The target is a MobA-like NTP transferase domain-containing protein from Atribacterota.

Target sequence: MVDAIILAGGRDGEVEKKFGVSNRALLVIEGKFMVEYVIKALRDVSSIRKIIVVGSVEDFKSRIGSKVTGVVQPGKNPFDSTLNGLKALKPEGKVLVVASDLPLLRGEMIEDFFLRCEKRKADFYYPIIRKETYEEKIGRGKRTFVRVKEGYFTGGNLFFLDPRVVEEKQEWIAQMVENRKKPLAMAQVLGVRIILKYLLKRLCIEDVEKRVEKVLGMRGLAIITPYPEIGFDVDRVEHVDIAKDLLSK

Starting nanobody, numbered sequentially along its chain: EVQLVESGGGLVQPGRSLTLSCAASGFTVSTSNVGWYRQAPGKQRELVAAIWEGVAEEADSVKGRFTISRDNAKNSIYLQMNSLRPEDTALYYCAKLDMLESPSGPLSFEIYWGQGTQVTVSS

This is the structural model for those sequences.
Amino acid sequence: MVDAIILAGGRDGEVEKKFGVSNRALLVIEGKFMVEYVIKALRDVSSIRKIIVVGSVEDFKSRIGSKVTGVVQPGKNPFDSTLNGLKALKPEGKVLVVASDLPLLRGEMIEDFFLRCEKRKADFYYPIIRKETYEEKIGRGKRTFVRVKEGYFTGGNLFFLDPRVVEEKQEWIAQMVENRKKPLAMAQVLGVRIILKYLLKRLCIEDVEKRVEKVLGMRGLAIITPYPEIGFDVDRVEHVDIAKDLLSK
Amino acid sequence: EVQLVESGGGLVQPGRSLTLSCAASGFTVSTSNVGWYRQAPGKQRELVAAIWEGVAEEADSVKGRFTISRDNAKNSIYLQMNSLRPEDTALYYCAKLDMLESPSGPLSFEIYWGQGTQVTVSS
């Protein structure tokens, strides 16, 4: 059984400014709040029990509070927000942490991710998506892809993790989050060998996994998912139109 | 002014060895990230060996055959090329690699090049 945290901390970004909303998670797309698509996806997974939304209680509780276990106030950043969710859940096992701006997410995609995670034991799991898979289903929005020996990949917007990862490795996780869209900066955080392997086109996924384990003392695995919807977040105005198009099909 | 001057190229037979040299000026080799690139006819330039923060590595295609080194007293960079093959035929460039940070983007590299030295491996 898995508990889930939806991170819905407010941001003053392009989408919020264009559409006049305090939080993109409350932008209405095809008749529903964006966060409602994530809530429904989580509720459709029988192995998910408790769902905590971490966001402004004043904004979220009246709108979606009846659909989730609870709403708690956000922290100063996604890391602190995750800690707030963990304090409310007090989970006995691994927790799914998911972004609130994934309007294409469906329960079957989460179930597939869990099945892939079960095949290999780790302290945390991060979904990655092949460039070809992303471009075929989503199309060519602005997106960063990282080249490794296995191909080009982009990251997803959810994590399946042991709470100890967040509770005990705060500084390291903060650096990973800050640099998550900067592949060379991420490689620099991981060390010189990773930088060299990347530059020499020798870097494979396993190299990164092994280095993360050595630095963190905890095993982390990258899970290739066939569902690019896991990585499609709405952070630009163009993404709203893409989401509308794909949801109307 | 960063300057890199390669030498030591030439025509060699398969299986033989060759040492490329790079005289550097305008920067200190011992404290810089440096490497060797090659460009075969009709192909893009590729990094074949580098020293980054004192750590040396070679590309898979040349590992075990090529070794990068430096001489800090002479401010020079070397590529020892053993067991040469026809597919090693290329223009070889010495390079200085500076990490360049963008305010809004990922780390990138500013690469300073030499003029190159030709290595031709044939019978």

All structures and outcomes here come from computation, and none has been measured.

## Design 1: A59F and P106V

In the binder, A59 of CDR2 grazes target L200 and R202, while P106 of CDR3 grazes target P183. What do A59F and P106V do to binding?

Predicted binding suffers, so we keep the starting sequence. No reliable pose emerges. Phenylalanine may crowd the interface, but either mutation could be responsible.

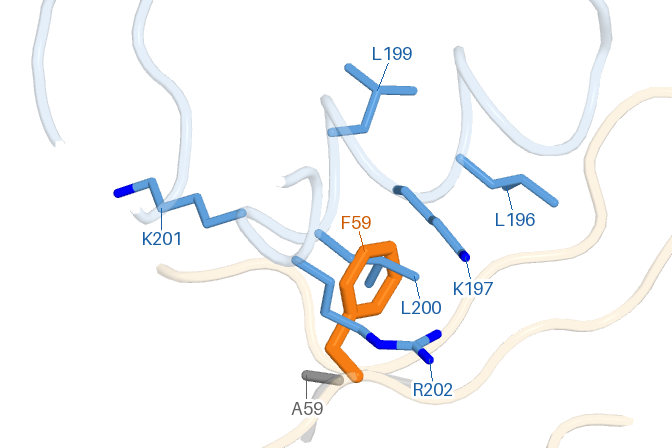
A59F overlaid on the earlier pose near target L200 and R202, with the old side chain gray, the new orange and target residues blue. These views use one predicted model apiece and draw its polar contacts as dashes; the discussion ignores those that don't recur across predictions.

## Design 2: E57M and G105P

E57 in CDR2 forms salt bridges with target R193 and R202 and rests against target L196; G105 in CDR3 has no stable partner. How does binding shift with E57M and G105P?

The prediction shifts sharply upward, and this becomes the parent sequence. M57 lies against target L196, K197, L200 and R202, while P105 just reaches target T144. Methionine plausibly suits these helical leucines and the hydrocarbon stems of the basic residues, though this pair alone cannot assign credit.

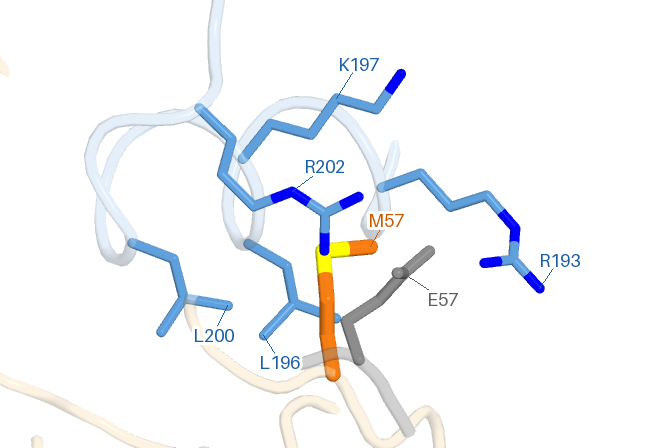
E57M among target R193, L196, K197, L200 and R202.

## Design 3: E53I and M57E

E53 in CDR2 leans on target V192, and M57 covers the patch around target L196. Should E53I with M57E enhance or reduce affinity?

They are expected to reduce it greatly, and neither is kept. The binder finds no dependable placement. Returning a charge to the leucine patch is a likely cost, although E53I may contribute.

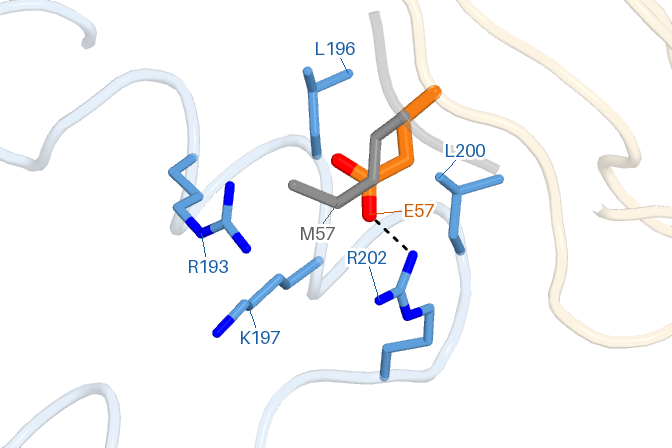
M57E beside target L196, L200 and R202.

## Design 4: E101D and S102N

In CDR3, E101 skims target K182, P183 and L184, and S102 skims target P183. Would E101D and S102N strengthen the grip?

No, modelled binding stays roughly where it was, and the parent sequence stands. Neither new residue holds a contact, suggesting that those light touches contribute little.

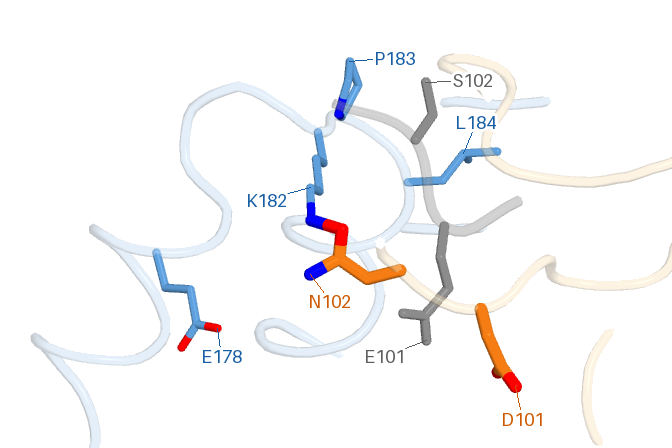
E101D and S102N near target K182, P183 and L184.

## Design 5: E53Y and A59W

E53 meets target V192, and A59 brushes target L200. What would you anticipate from E53Y and A59W?

A steep decline is predicted, and both are discarded. Without a trustworthy pose, contacts cannot explain it. Both designs with an aromatic residue at 59 fare worse, hinting at limited room there.

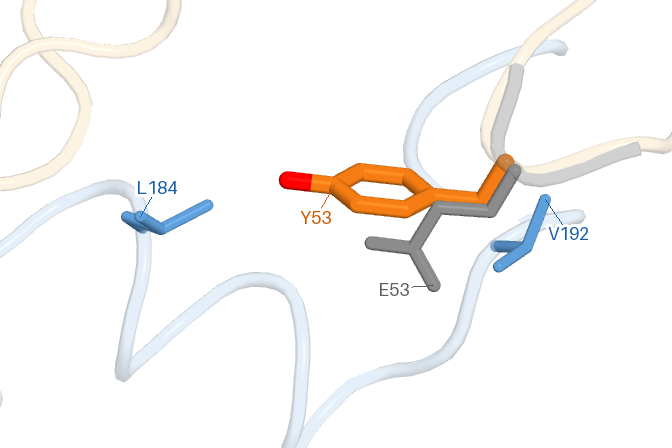
E53Y overlaid on the earlier pose near target L184 and V192.

## Design 6: N33L and F109Y

N33 in CDR1 makes no lasting contact, while F109 in CDR3 rests on target L199. What is the effect of N33L and F109Y?

Predicted binding improves, and both join the parent sequence. L33 reaches target L196 and L199. Y109 retains the contact with target L199, which binder L97 gains and W52 loses. Replacing a polar amide with leucine may extend the hydrophobic surface facing the helix.

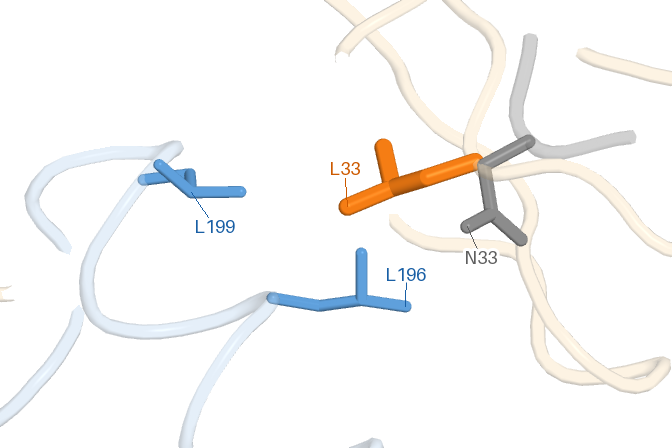
N33L beside target L196 and L199.

## Design 7: G54E and S102N

G54 in CDR2 has no regular partner, and S102 now grazes target K181. Does binding shift with G54E and S102N?

The prediction hardly moves, so neither is retained. E54 finds no partner, N102 brushes target K182, and L33 slips off target L196. Both mutated positions seem peripheral.

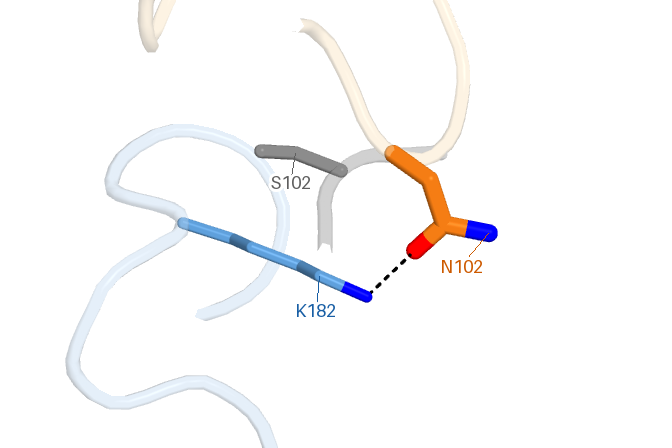
S102N near target K182.

## Design 8: L33N and M57E

L33 contacts target L196 and L199, while M57 spans target R193, L196, K197, L200 and R202. Are L33N and M57E likely to raise or lower affinity?

They are expected to lower it greatly, and the parent sequence stays. No convincing pose remains. This sequence differs from design 2 only by glutamate at 57, which supports a real contribution from methionine in the model.

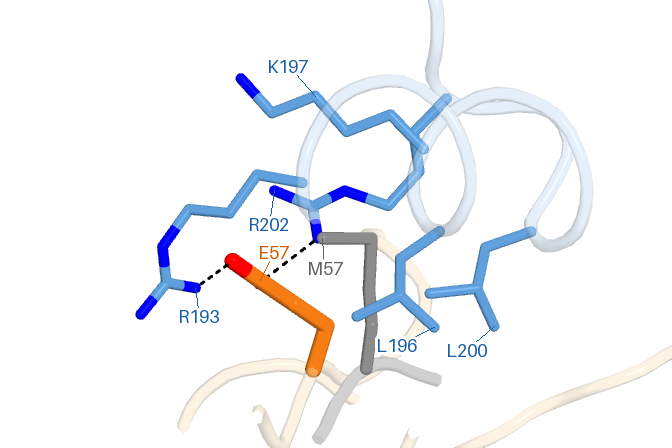
M57E among target R193, L196, K197, L200 and R202.

## Design 9: E58D and P106Y

E58 in CDR2 has a backbone hydrogen bond to target R202, and P106 now sits against target T144 and V146. Would E58D and P106Y tighten the hold?

No, computed binding is about level, and neither is kept. D58 preserves the bond and adds a salt bridge to target R202, Y106 keeps proline's partners, and L33 loses target L196. An exposed salt bridge may scarcely repay the cost of shedding water.

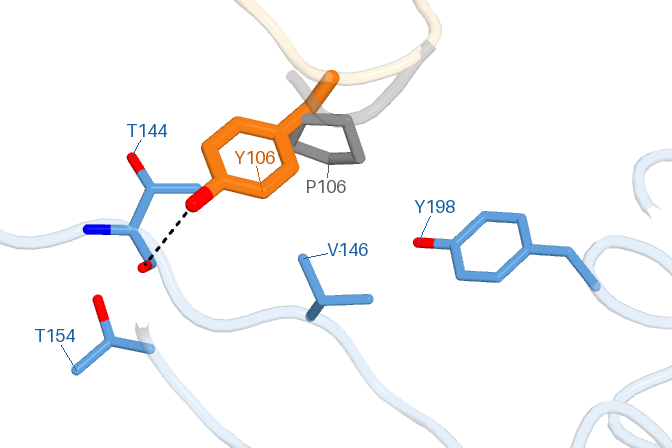
P106Y near target T144, V146 and Y198.

## Design 10: L33Y and Y109D

L33 touches target L196 and L199, and Y109 shares the latter. What would you expect from L33Y and Y109D?

A large predicted decline rules the pair out. Y33 keeps both partners, but D109 and L97 no longer engage target L199. Extra bulk at 33, a charge near the leucines, or both could be the cause.

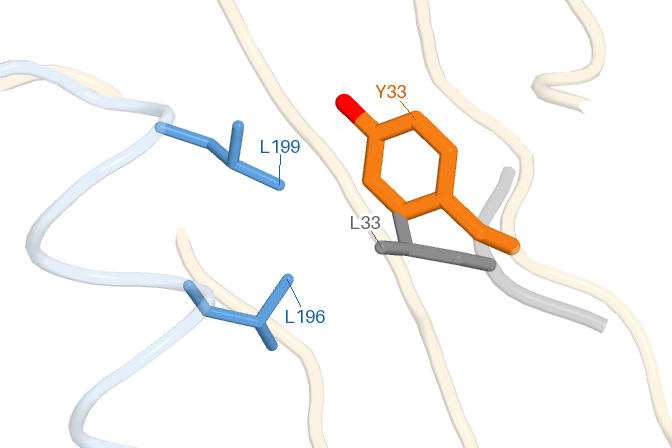
L33Y beside target L196 and L199.

## Design 11: P103G and Y109F

P103 in CDR3 has no steady partner, while Y109 lies against target L199. How do P103G and Y109F affect binding?

Predicted binding is essentially unaltered, and the parent sequence remains. F109 still meets target L199, E101 gains target P183, and M57 loses target R193. The tyrosine hydroxyl looks dispensable, pointing tentatively to N33L for the gain in design 6.

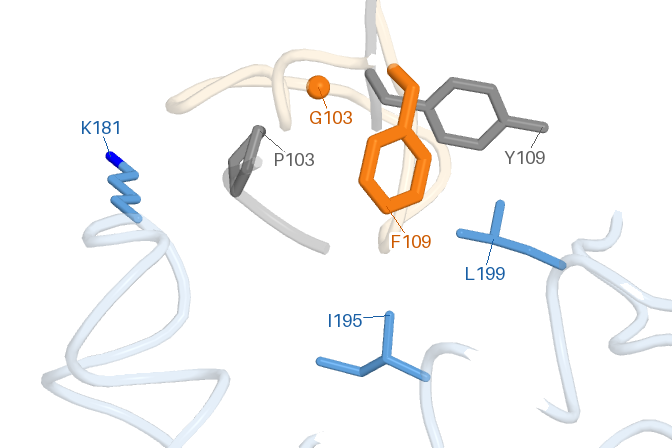
Y109F and P103G with target K181, I195 and L199.

## Design 12: A50K and M57R

A50 in CDR2 lightly touches target L196 and L200, within the patch M57 covers. Which way, if any, does binding move with A50K and M57R?

It moves far downward in the prediction, with no reliable pose, and both are dropped. Positive charges probably suit neither the leucines nor nearby target R193, K197 and R202, though we cannot separate the mutations.

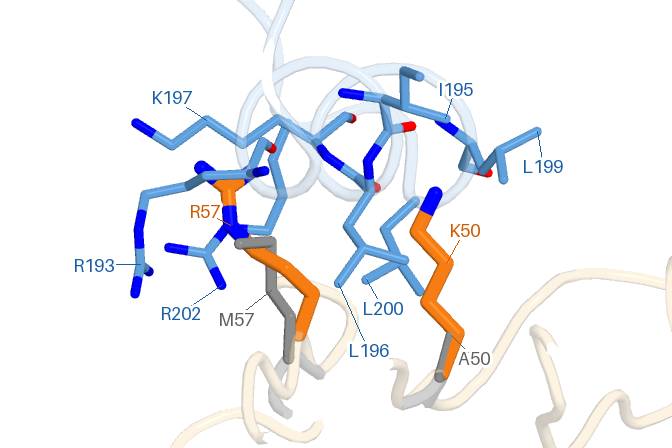
M57R and A50K overlaid on the earlier pose near target L196, L200 and R202.

## Design 13: E58G and Y109N

E58 makes its backbone hydrogen bond with target R202, and Y109 contacts target L199. Should E58G and Y109N enhance or reduce affinity?

They are expected to do neither, and are not adopted. G58 keeps the bond, which needs no side chain at 58. N109 and L97 lose target L199, and L33 loses target L196. Losing the ring at 109 therefore seems insufficient to explain design 10.

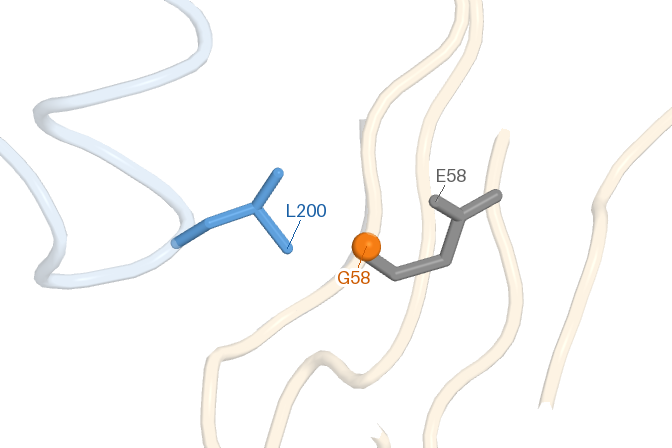
E58G near target L200.

## Design 14: E58N and P103Y

Again E58 bonds to target R202, while P103 lacks a lasting contact. Would E58N and P103Y give a firmer grip?

No, modelled binding stays about the same, and we keep the parent sequence. The backbone bond survives, Y103 reaches target R180 and M186, and binder V55 gains target R193. The contacts do not explain why these additions bring no benefit.

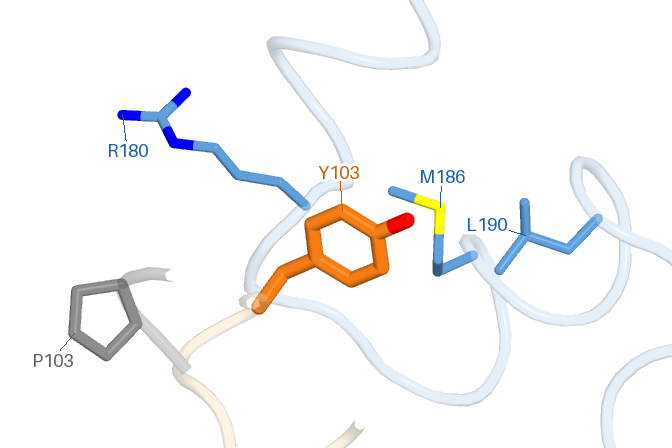
P103Y near target R180 and M186, with the old binder overlaid on the new pose.

## Design 15: L97D and S102I

L97 in CDR3 presses against target L199, and S102 skims target K181. What outcome do you foresee for L97D and S102I?

A severe decline is predicted, with no credible placement, so neither carries forward. Other replacements at 102 are tolerated, making a carboxylate beside target L199 the likelier problem.

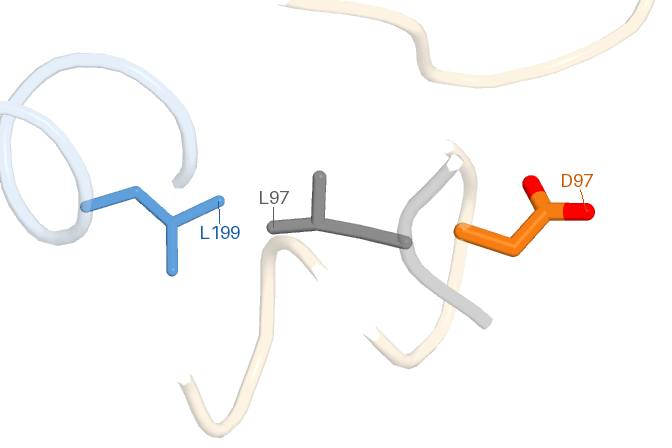
L97D overlaid on the earlier pose beside target L199.

## Design 16: L100F and S102A

In CDR3, L100 grazes target P183 and S102 grazes target K181. What effect do L100F and S102A have?

Computed binding is practically unchanged, and the parent sequence stands. Both touches stay light, E101 gains target K182 and P183, and L33 loses target L196. This stretch appears only loosely engaged.

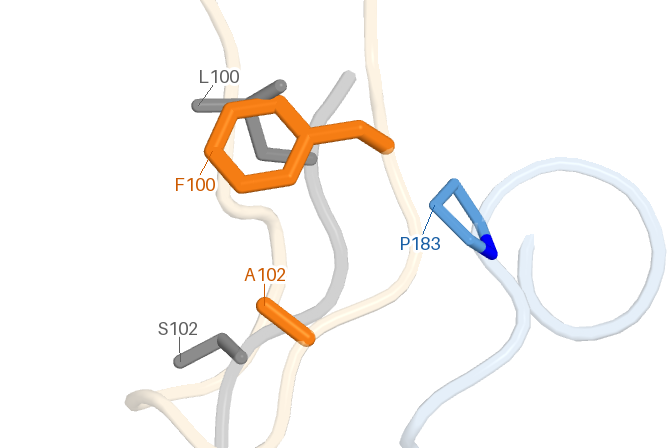
S102A and L100F near target P183, with the old binder overlaid on the new pose.

## Design 17: E53M and P105E

E53 rests on target V192, and P105 brushes target T144. How does binding shift with E53M and P105E?

It scarcely shifts in the prediction, and neither is kept. M53 retains target V192, while E105 has no stable partner. L33 and L97 lose their leucine contacts at no apparent cost, a caution against relying on any single modelled contact.

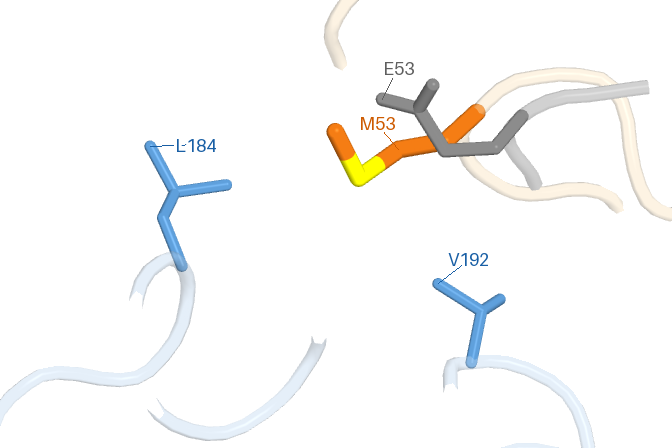
E53M near target L184 and V192.

## What the predictions favor

The best is design 6, carrying N33L, E57M, G105P and F109Y. It is predicted to bind far better than the start, with moderate confidence in its interface.

Final sequence: EVQLVESGGGLVQPGRSLTLSCAASGFTVSTSLVGWYRQAPGKQRELVAAIWEGVAMEADSVKGRFTISRDNAKNSIYLQMNSLRPEDTALYYCAKLDMLESPSPPLSYEIYWGQGTQVTVSS

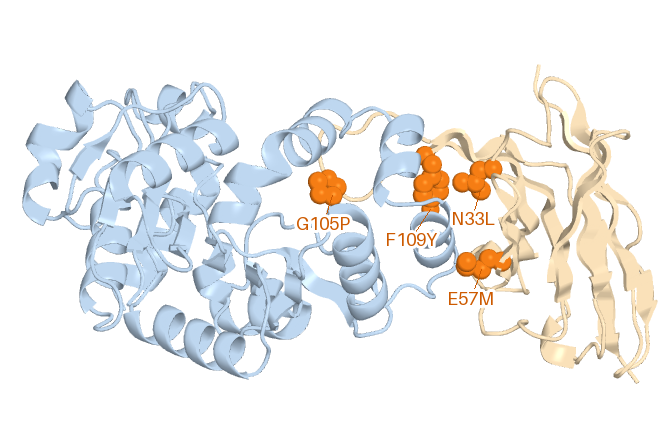
The final complex, with the target pale blue, the binder pale orange and side chains changed from the start as orange spheres.

The predictions favor hydrophobic coverage of the helical face formed by target V192, I195, L196, L199 and L200. Methionine at binder position 57 has the strongest support, followed by leucines at 33 and 97. Binder L47, W52, V55 and L107 also cover this face, and D60 forms salt bridges with target K149 and R202, but these positions are untested.

Binder position 58 keeps its backbone bond with varied side chains, 109 accepts phenylalanine, tyrosine or asparagine, and 100 to 103 tolerate several replacements without gain. Although paired mutations blur individual blame, the predictions favor keeping 50 and 59 small, and avoiding a large ring at 33 or charge at 50, 57, 97 and 109.